# Substitutions in a helical minibinder against an Rha family regulator

The binder covered a largely helical surface in the C-terminal part of an Rha family transcriptional regulator from Acutalibacter. Alanines, leucines and a methionine made much of this surface nonpolar, with charged side chains along its edges.

Target sequence: MTVKNIHGQQAIDSREVAKMVGKQHKHLLRDIAGYVKIMETAIESKLGLNGTEPKFGPSDFFIPSTYKDSIGRELPCYLITKKGCDMIANKLTGEKGVLFTAAYVTAFEEMQETLSAGHRPPEISPAALAKLITANSKALYNAGATPFEVTEMICDTYTTWNIPAPRVLRNRASAQMTFDDLPALQPSE

Starting binder, 65 residues in three helices: MDEELDEIEEIRREDLGPIFREAVEILRDFYERLQNNPDLSPEERRALVREFLRRFRRFLRRARQ

Here is the predicted structure of the unmutated complex.
């Protein structure tokens, strides 16, 4: 079972899901079309809530797509997200439900690990990063940000570029030379 | 405030690459909104702070990808 990363969306091809759950692909497509229609109907029937985007939509679960068969015909399929797999798994019982759930949870977790292992932010000079952090910190304090908010911003920024915590503290100390200005060293409030 | 804008412009002139241009634009927009709205209440200023932090976190997430 192969999770694909398509434009930042992790999903499994409906043909693979059909094999895993032991259904013909066309039968799975019919099931998914039914789930999509149920969700669309529920959204439409709540027009008194202004019909604005609810907390979910069908494309969060099932993304319409196509594939080419052996003779080049373009045929429908879905890219099934983890949410879509959760929904399908909830319609299965017994051994089939257990094995399908184990398989897609493992496959999505492996994809997430692969993406995390391969990610690197653009290279940046340490001096440029320190200037940005100093400017952000000054602007935030002048606008009334809490020490916690400033510290979180600094730590997130340095973590993004894999800079050790002691350097983060040193950089803040050089921008402000008092322990009262270091949120990690002051009591809350 | 004018001093902070001058510092931001100095950072921008250093041409720190495309990723840094976005970060500097987020910061400059924040300062300009504060400068253009000097009579904001403390609560309104804090709302701008939260918006800046949301934009900057989103930028950091994109940089990790």
């Amino acid at each position: 079972m192969t999770v694909k990363n398509i434009h930042g969306q992790q999903a499994i091809d409906s043909r693979e899901v059909a094999k895993m759950v032991g259904k013909q692909h066309k039968h799975l497509l019919r099931d998914i079309a039914g789930y999509v229609k149920i969700m669309e109907t529920a959204i439409e029937s709540k027009l008194g809530l202004n019909g604005t985007e609810p907390k979910f939509g069908p494309s969060d679960f099932f993304i319409p797509s196509t594939y080419k068969d052996s003779i080049g015909r373009e045929l429908p399929c879905y890219l099934i997200t983890k949410k879509g797999c959760d929904m399908i798994a909830n319609k299965l019982t017994g051994e089939k439900g257990v094995l399908f759930t184990a398989a897609y949870v493992t496959a999505f977790e492996e994809m997430q690990e692969t993406l995390s292992a391969g990610h690197r932010p653009p290279e940046i000079s340490p001096a440029a990063l320190a200037k940005l952090i100093t400017a952000n910190s000054k602007a935030l304090y002048n606008a009334g940000a809490t020490p916690f908010e400033v510290t979180e911003m600094i730590c997130d920024t340095y973590t993004t570029w894999n800079i050790p915590a002691p350097r983060v503290l040193r950089n803040r100390a050089s921008a402000q030379m008092t322990f009262d200005d270091l949120p990690a060293l002051q009591p809350s409030e | 405030m004018d001093e902070e804008l001058d510092e931001i412009e100095e950072i921008r002139r250093e041409d720190l690459g495309p990723i840094f241009r976005e970060a500097v634009e987020i910061l400059r927009d924040f300062y300009e909104r504060l400068q253009n709205n000097p009579d904001l209440s403390p609560e309104e200023r804090r709302a701008l702070v939260r918006e800046f932090l949301r934009r900057f976190r989103r930028f950091l997430r994109r940089a990790r990808q």

All structures, and all verdicts on whether a substitution helped, hurt or preserved binding, came from computation rather than measurement. Each step was made on the running best and compared with it.

## Step 1: F52→M and R64→E

F52→M with R64→E gave a far poorer predicted binder, and the starting design was kept. In helix 3, F52 had rested against target N136 and L140, while R64 touched target H119 and hydrogen-bonded to T160. The variant could not be placed reliably on the target. Losing the aromatic ring or bringing a negative charge near target D156 could have been responsible.

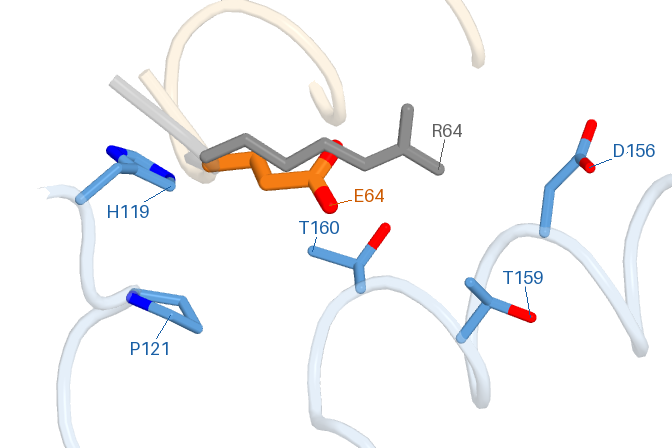
R64→E laid onto the earlier pose near target H119, D156 and T160, with the old side chain gray, the new one orange and target residues blue. The close-ups each come from a single predicted structure, whose polar contacts are dashed; the text counts only contacts that most of the models share.

## Step 2: E4→L

E4→L was favored by the calculation and entered the running best. The helix 1 glutamate had formed a salt bridge with target K138. Leucine lay against that lysine and also reached target A135 and A139. Covering these small nonpolar residues apparently outweighed the lost charge pair.

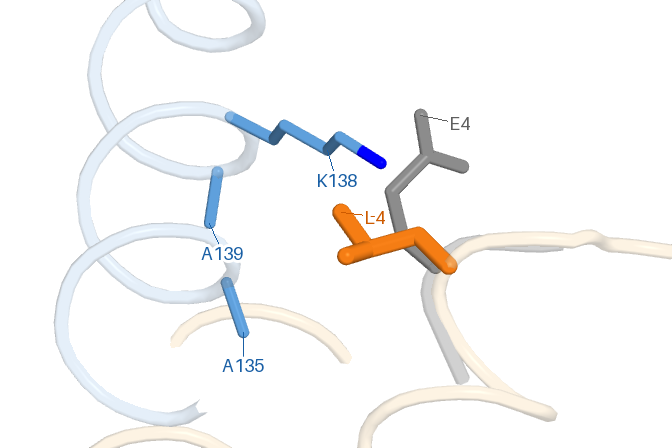
E4→L beside target A135, K138 and A139, with the old binder laid onto the new pose.

## Step 3: F20→M and F56→Y

Together, F20→M and F56→Y made a better predicted binder, and both were carried forward. In helix 2, F20 had contacted target I124, A128 and L132; methionine kept L132. In helix 3, tyrosine preserved the contact of F56 with target M153 and added a hydrogen bond to T157. Its hydroxyl offered a plausible explanation, although neither substitution was tried alone.

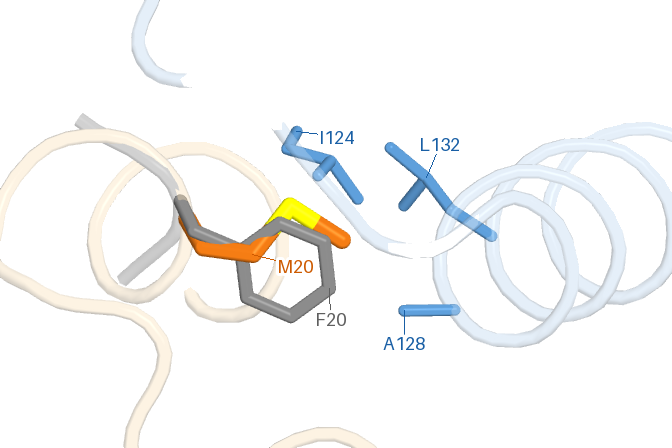
F20→M beside target I124, A128 and L132.

## Step 4: V49→A and A63→V

The helix 3 pair V49→A and A63→V was predicted to be advantageous and joined the running best. V49 had packed against target A143 and A145, which alanine only grazed. Conversely, A63 had scarcely reached the target, whereas valine settled against P121, T160 and W161.

Elsewhere, binder R45 gained hydrogen bonding to target N142 and contact with A143, and binder R46 met target G144. Valine may have filled a gap, or alanine may have let the helix sit closer; the two effects were not separated.

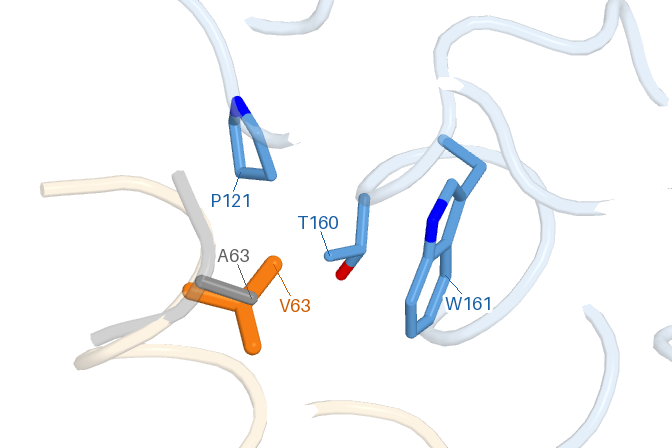
A63→V beside target P121, T160 and W161.

## Step 5: R12→A and D15→Y

R12→A with D15→Y was predicted to be neutral, leaving the running best unchanged. Position 12, in helix 1, made no lasting target contact with either side chain. In the following loop, tyrosine reached target A128, which aspartate had not. Binder R64 also gained hydrogen bonds to target N162 and the T160 backbone, without evident net benefit.

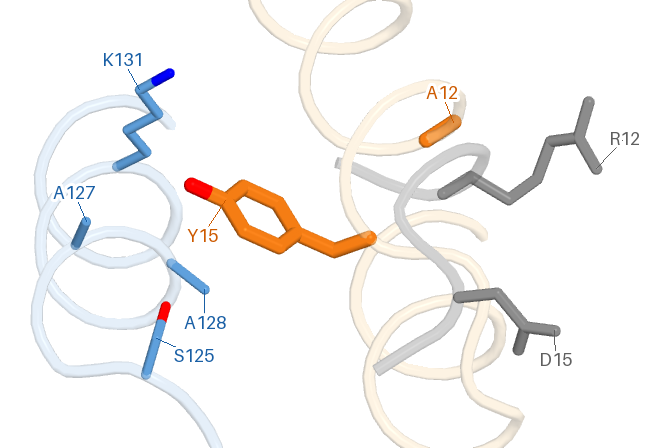
D15→Y and R12→A, with target S125, A127, A128 and K131.

## Step 6: D15→Y and N36→D

Combining D15→Y with N36→D scored about level with the running best, and neither was kept. Tyrosine again lay on target A128. Position 36, in helix 2, stayed out of the interface as either amide or acid, probably explaining why the added charge mattered little.

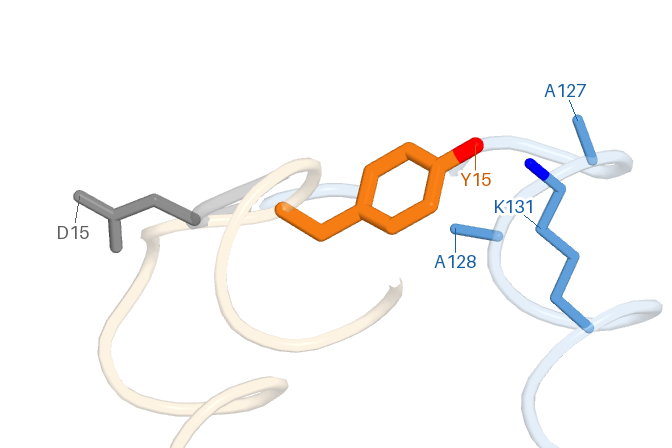
D15→Y beside target A127, A128 and K131.

## Step 7: R45→L

R45→L was computed to be unfavorable and was dropped. The helix 3 arginine had hydrogen-bonded to target N142, including its backbone, while lying against A143. Leucine retained only the A143 contact, and binder L34 lost its own contact with that alanine. New hydrogen bonds from binder R64 to target T160 and the D156 backbone did not compensate. Position 45 therefore seemed to need hydrogen-bond donors as well as bulk.

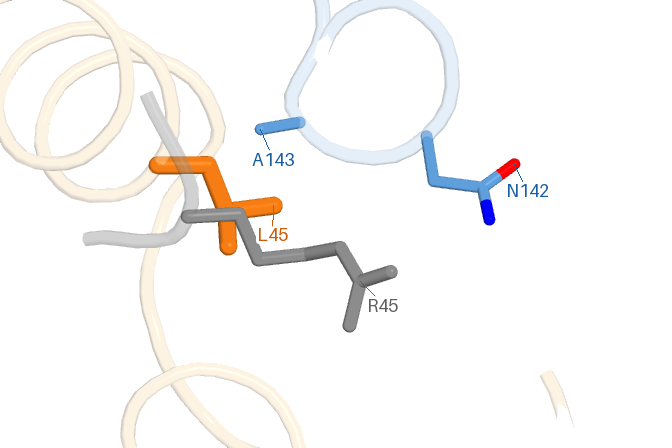
R45→L beside target N142 and A143.

## Step 8: F30→Y and L60→K

F30→Y with L60→K was strongly disfavored by the calculation and was discarded. F30, in helix 2, had covered target A139, L140 and A143; L60, in helix 3, had rested on target D156, T160 and W161. No trustworthy pose emerged for the variant. Burying a hydroxyl or a charge is costly without a well-placed partner, so either substitution might have done the harm.

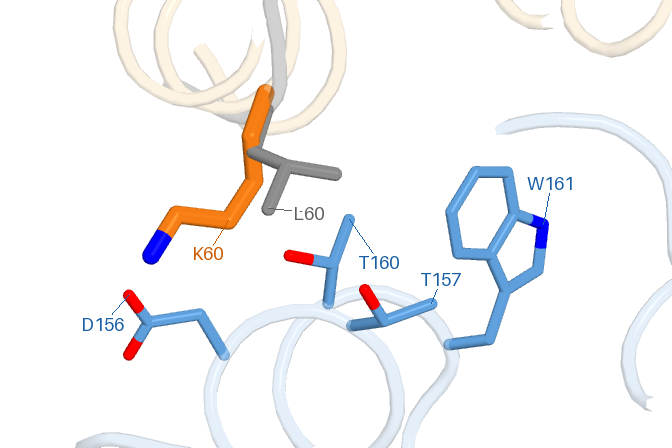
L60→K laid onto the earlier pose near target D156, T157, T160 and W161.

## Step 9: E10→Q and R46→T

E10→Q and R46→T were predicted to be tolerated together but were not adopted. Glutamine in helix 1 lost the salt bridge that E10 had made with target K131, perhaps cheaply because binder E14 also paired with that lysine. In helix 3, threonine touched target G144 as arginine had, suggesting that this contact needed no long side chain.

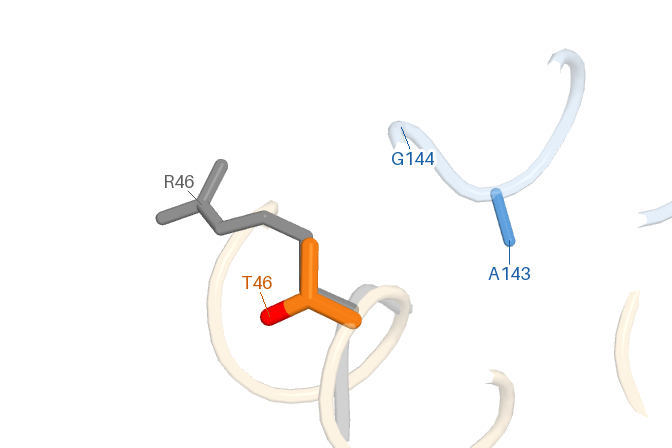
R46→T beside target A143 and G144.

## Step 10: E14→D

E14→D left predicted binding essentially unchanged, so glutamate stayed. Although one methylene shorter, aspartate preserved the salt bridge from helix 1 to target K131. The flexible lysine could presumably accommodate either length.

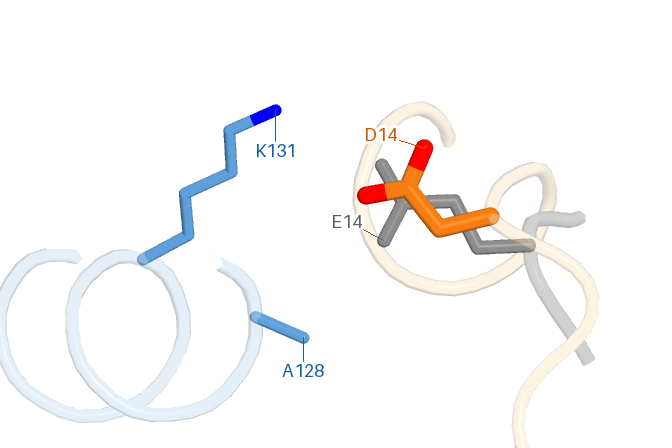
E14→D beside target A128 and K131.

## Step 11: D15→Y and Q35→R

D15→Y with Q35→R scored neither clearly above nor below the running best, which was retained. Neither glutamine nor arginine at position 35, in helix 2, held a target contact. Tyrosine once more met target A128, a contact that had now appeared in three different pairings without a predicted gain.

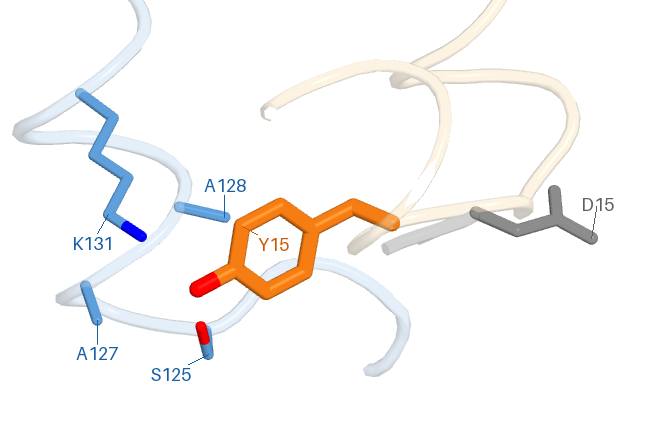
D15→Y beside target S125, A127, A128 and K131.

## Step 12: R12→A

R12→A alone was computed to be neutral and was not carried forward. Neither side chain engaged the target. This result also made it unlikely that alanine had masked a benefit from tyrosine in step 5.

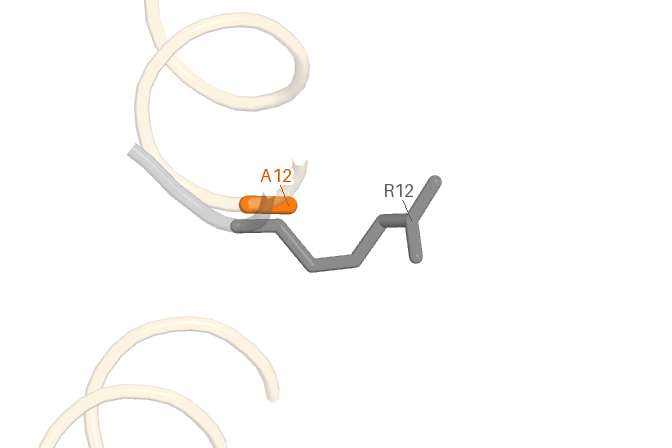
R12→A, with no target residue close enough to be drawn.

## Step 13: D6→R

The charge reversal D6→R was predicted to be tolerated, and the running best stood. This helix 1 position had no persistent target partner before or after. Binder E10 lost its salt bridge with target K131, again suggesting that this pairing was dispensable.

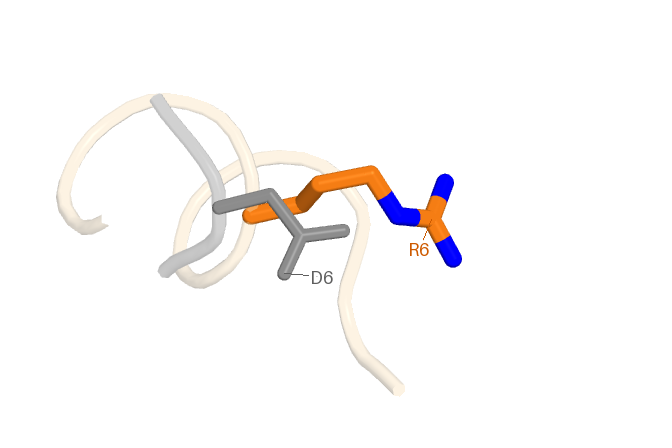
D6→R, with no target residue near enough to be shown.

## Step 14: L4→V and F30→Q

L4→V with F30→Q produced a much poorer predicted binder and was rejected. L4 had covered target A135, K138 and A139, next to the A139, L140 and A143 patch under F30. The variant had no dependable pose. Valine shortened one nonpolar side chain and glutamine made the other polar, plausibly weakening both patches. As in step 8, suspicion fell on replacing F30, but that change was never isolated.

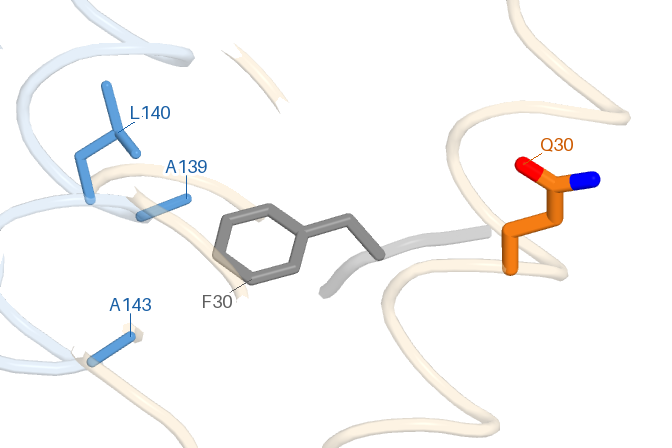
F30→Q laid onto the earlier pose near target A139, L140 and A143.

## Step 15: E7→D and L53→I

E7→D with L53→I scored below the running best and was set aside. Aspartate kept the helix 1 salt bridge to target K138, although binder L4 lost contact with that lysine. In helix 3, L53 had touched target L140, E149 and M153; isoleucine, which branches nearer the backbone, no longer reached M153. Either loss of packing could have contributed.

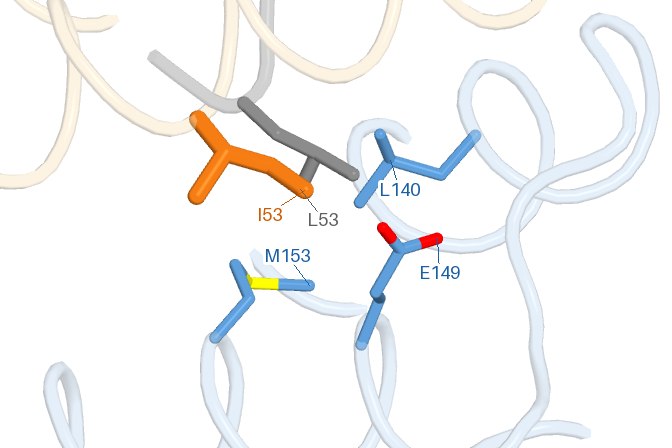
L53→I beside target L140, E149 and M153.

## What the predictions favored

The best design came from step 4 and carried E4→L, F20→M, V49→A, F56→Y and A63→V. It was a far better predicted binder than the starting design, with a confidently modelled interface.

Final binder: MDELLDEIEEIRREDLGPIMREAVEILRDFYERLQNNPDLSPEERRALAREFLRRYRRFLRRVRQ

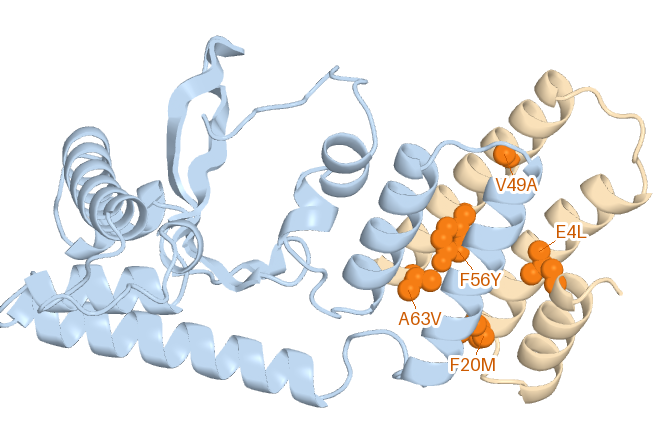
The final complex, with the target pale blue, the binder pale orange and side chains that differ from the start as orange spheres.

The predictions favored broad nonpolar coverage: binder L4 over target A135 and A139, F30 and F52 around target L140, L53 against M153, and L60 and V63 near T160 and W161. The favored design also placed binder M20 on target L132 and a small alanine at position 49. Its polar contacts included binder R45 with target N142, binder Y56 with target T157, and acidic side chains facing target K131 and K138. Only the preferences for L4 and R45 were shown by single substitutions.

Binder positions 6, 10, 12, 15, 35, 36 and 46 tolerated the changes tried, and position 14 accepted either acid. The calculations argued against removing the hydrogen-bond donors at position 45. From paired substitutions, they also cautioned against polar residues at 30 or 60, methionine at 52, isoleucine at 53 and an acid at 64.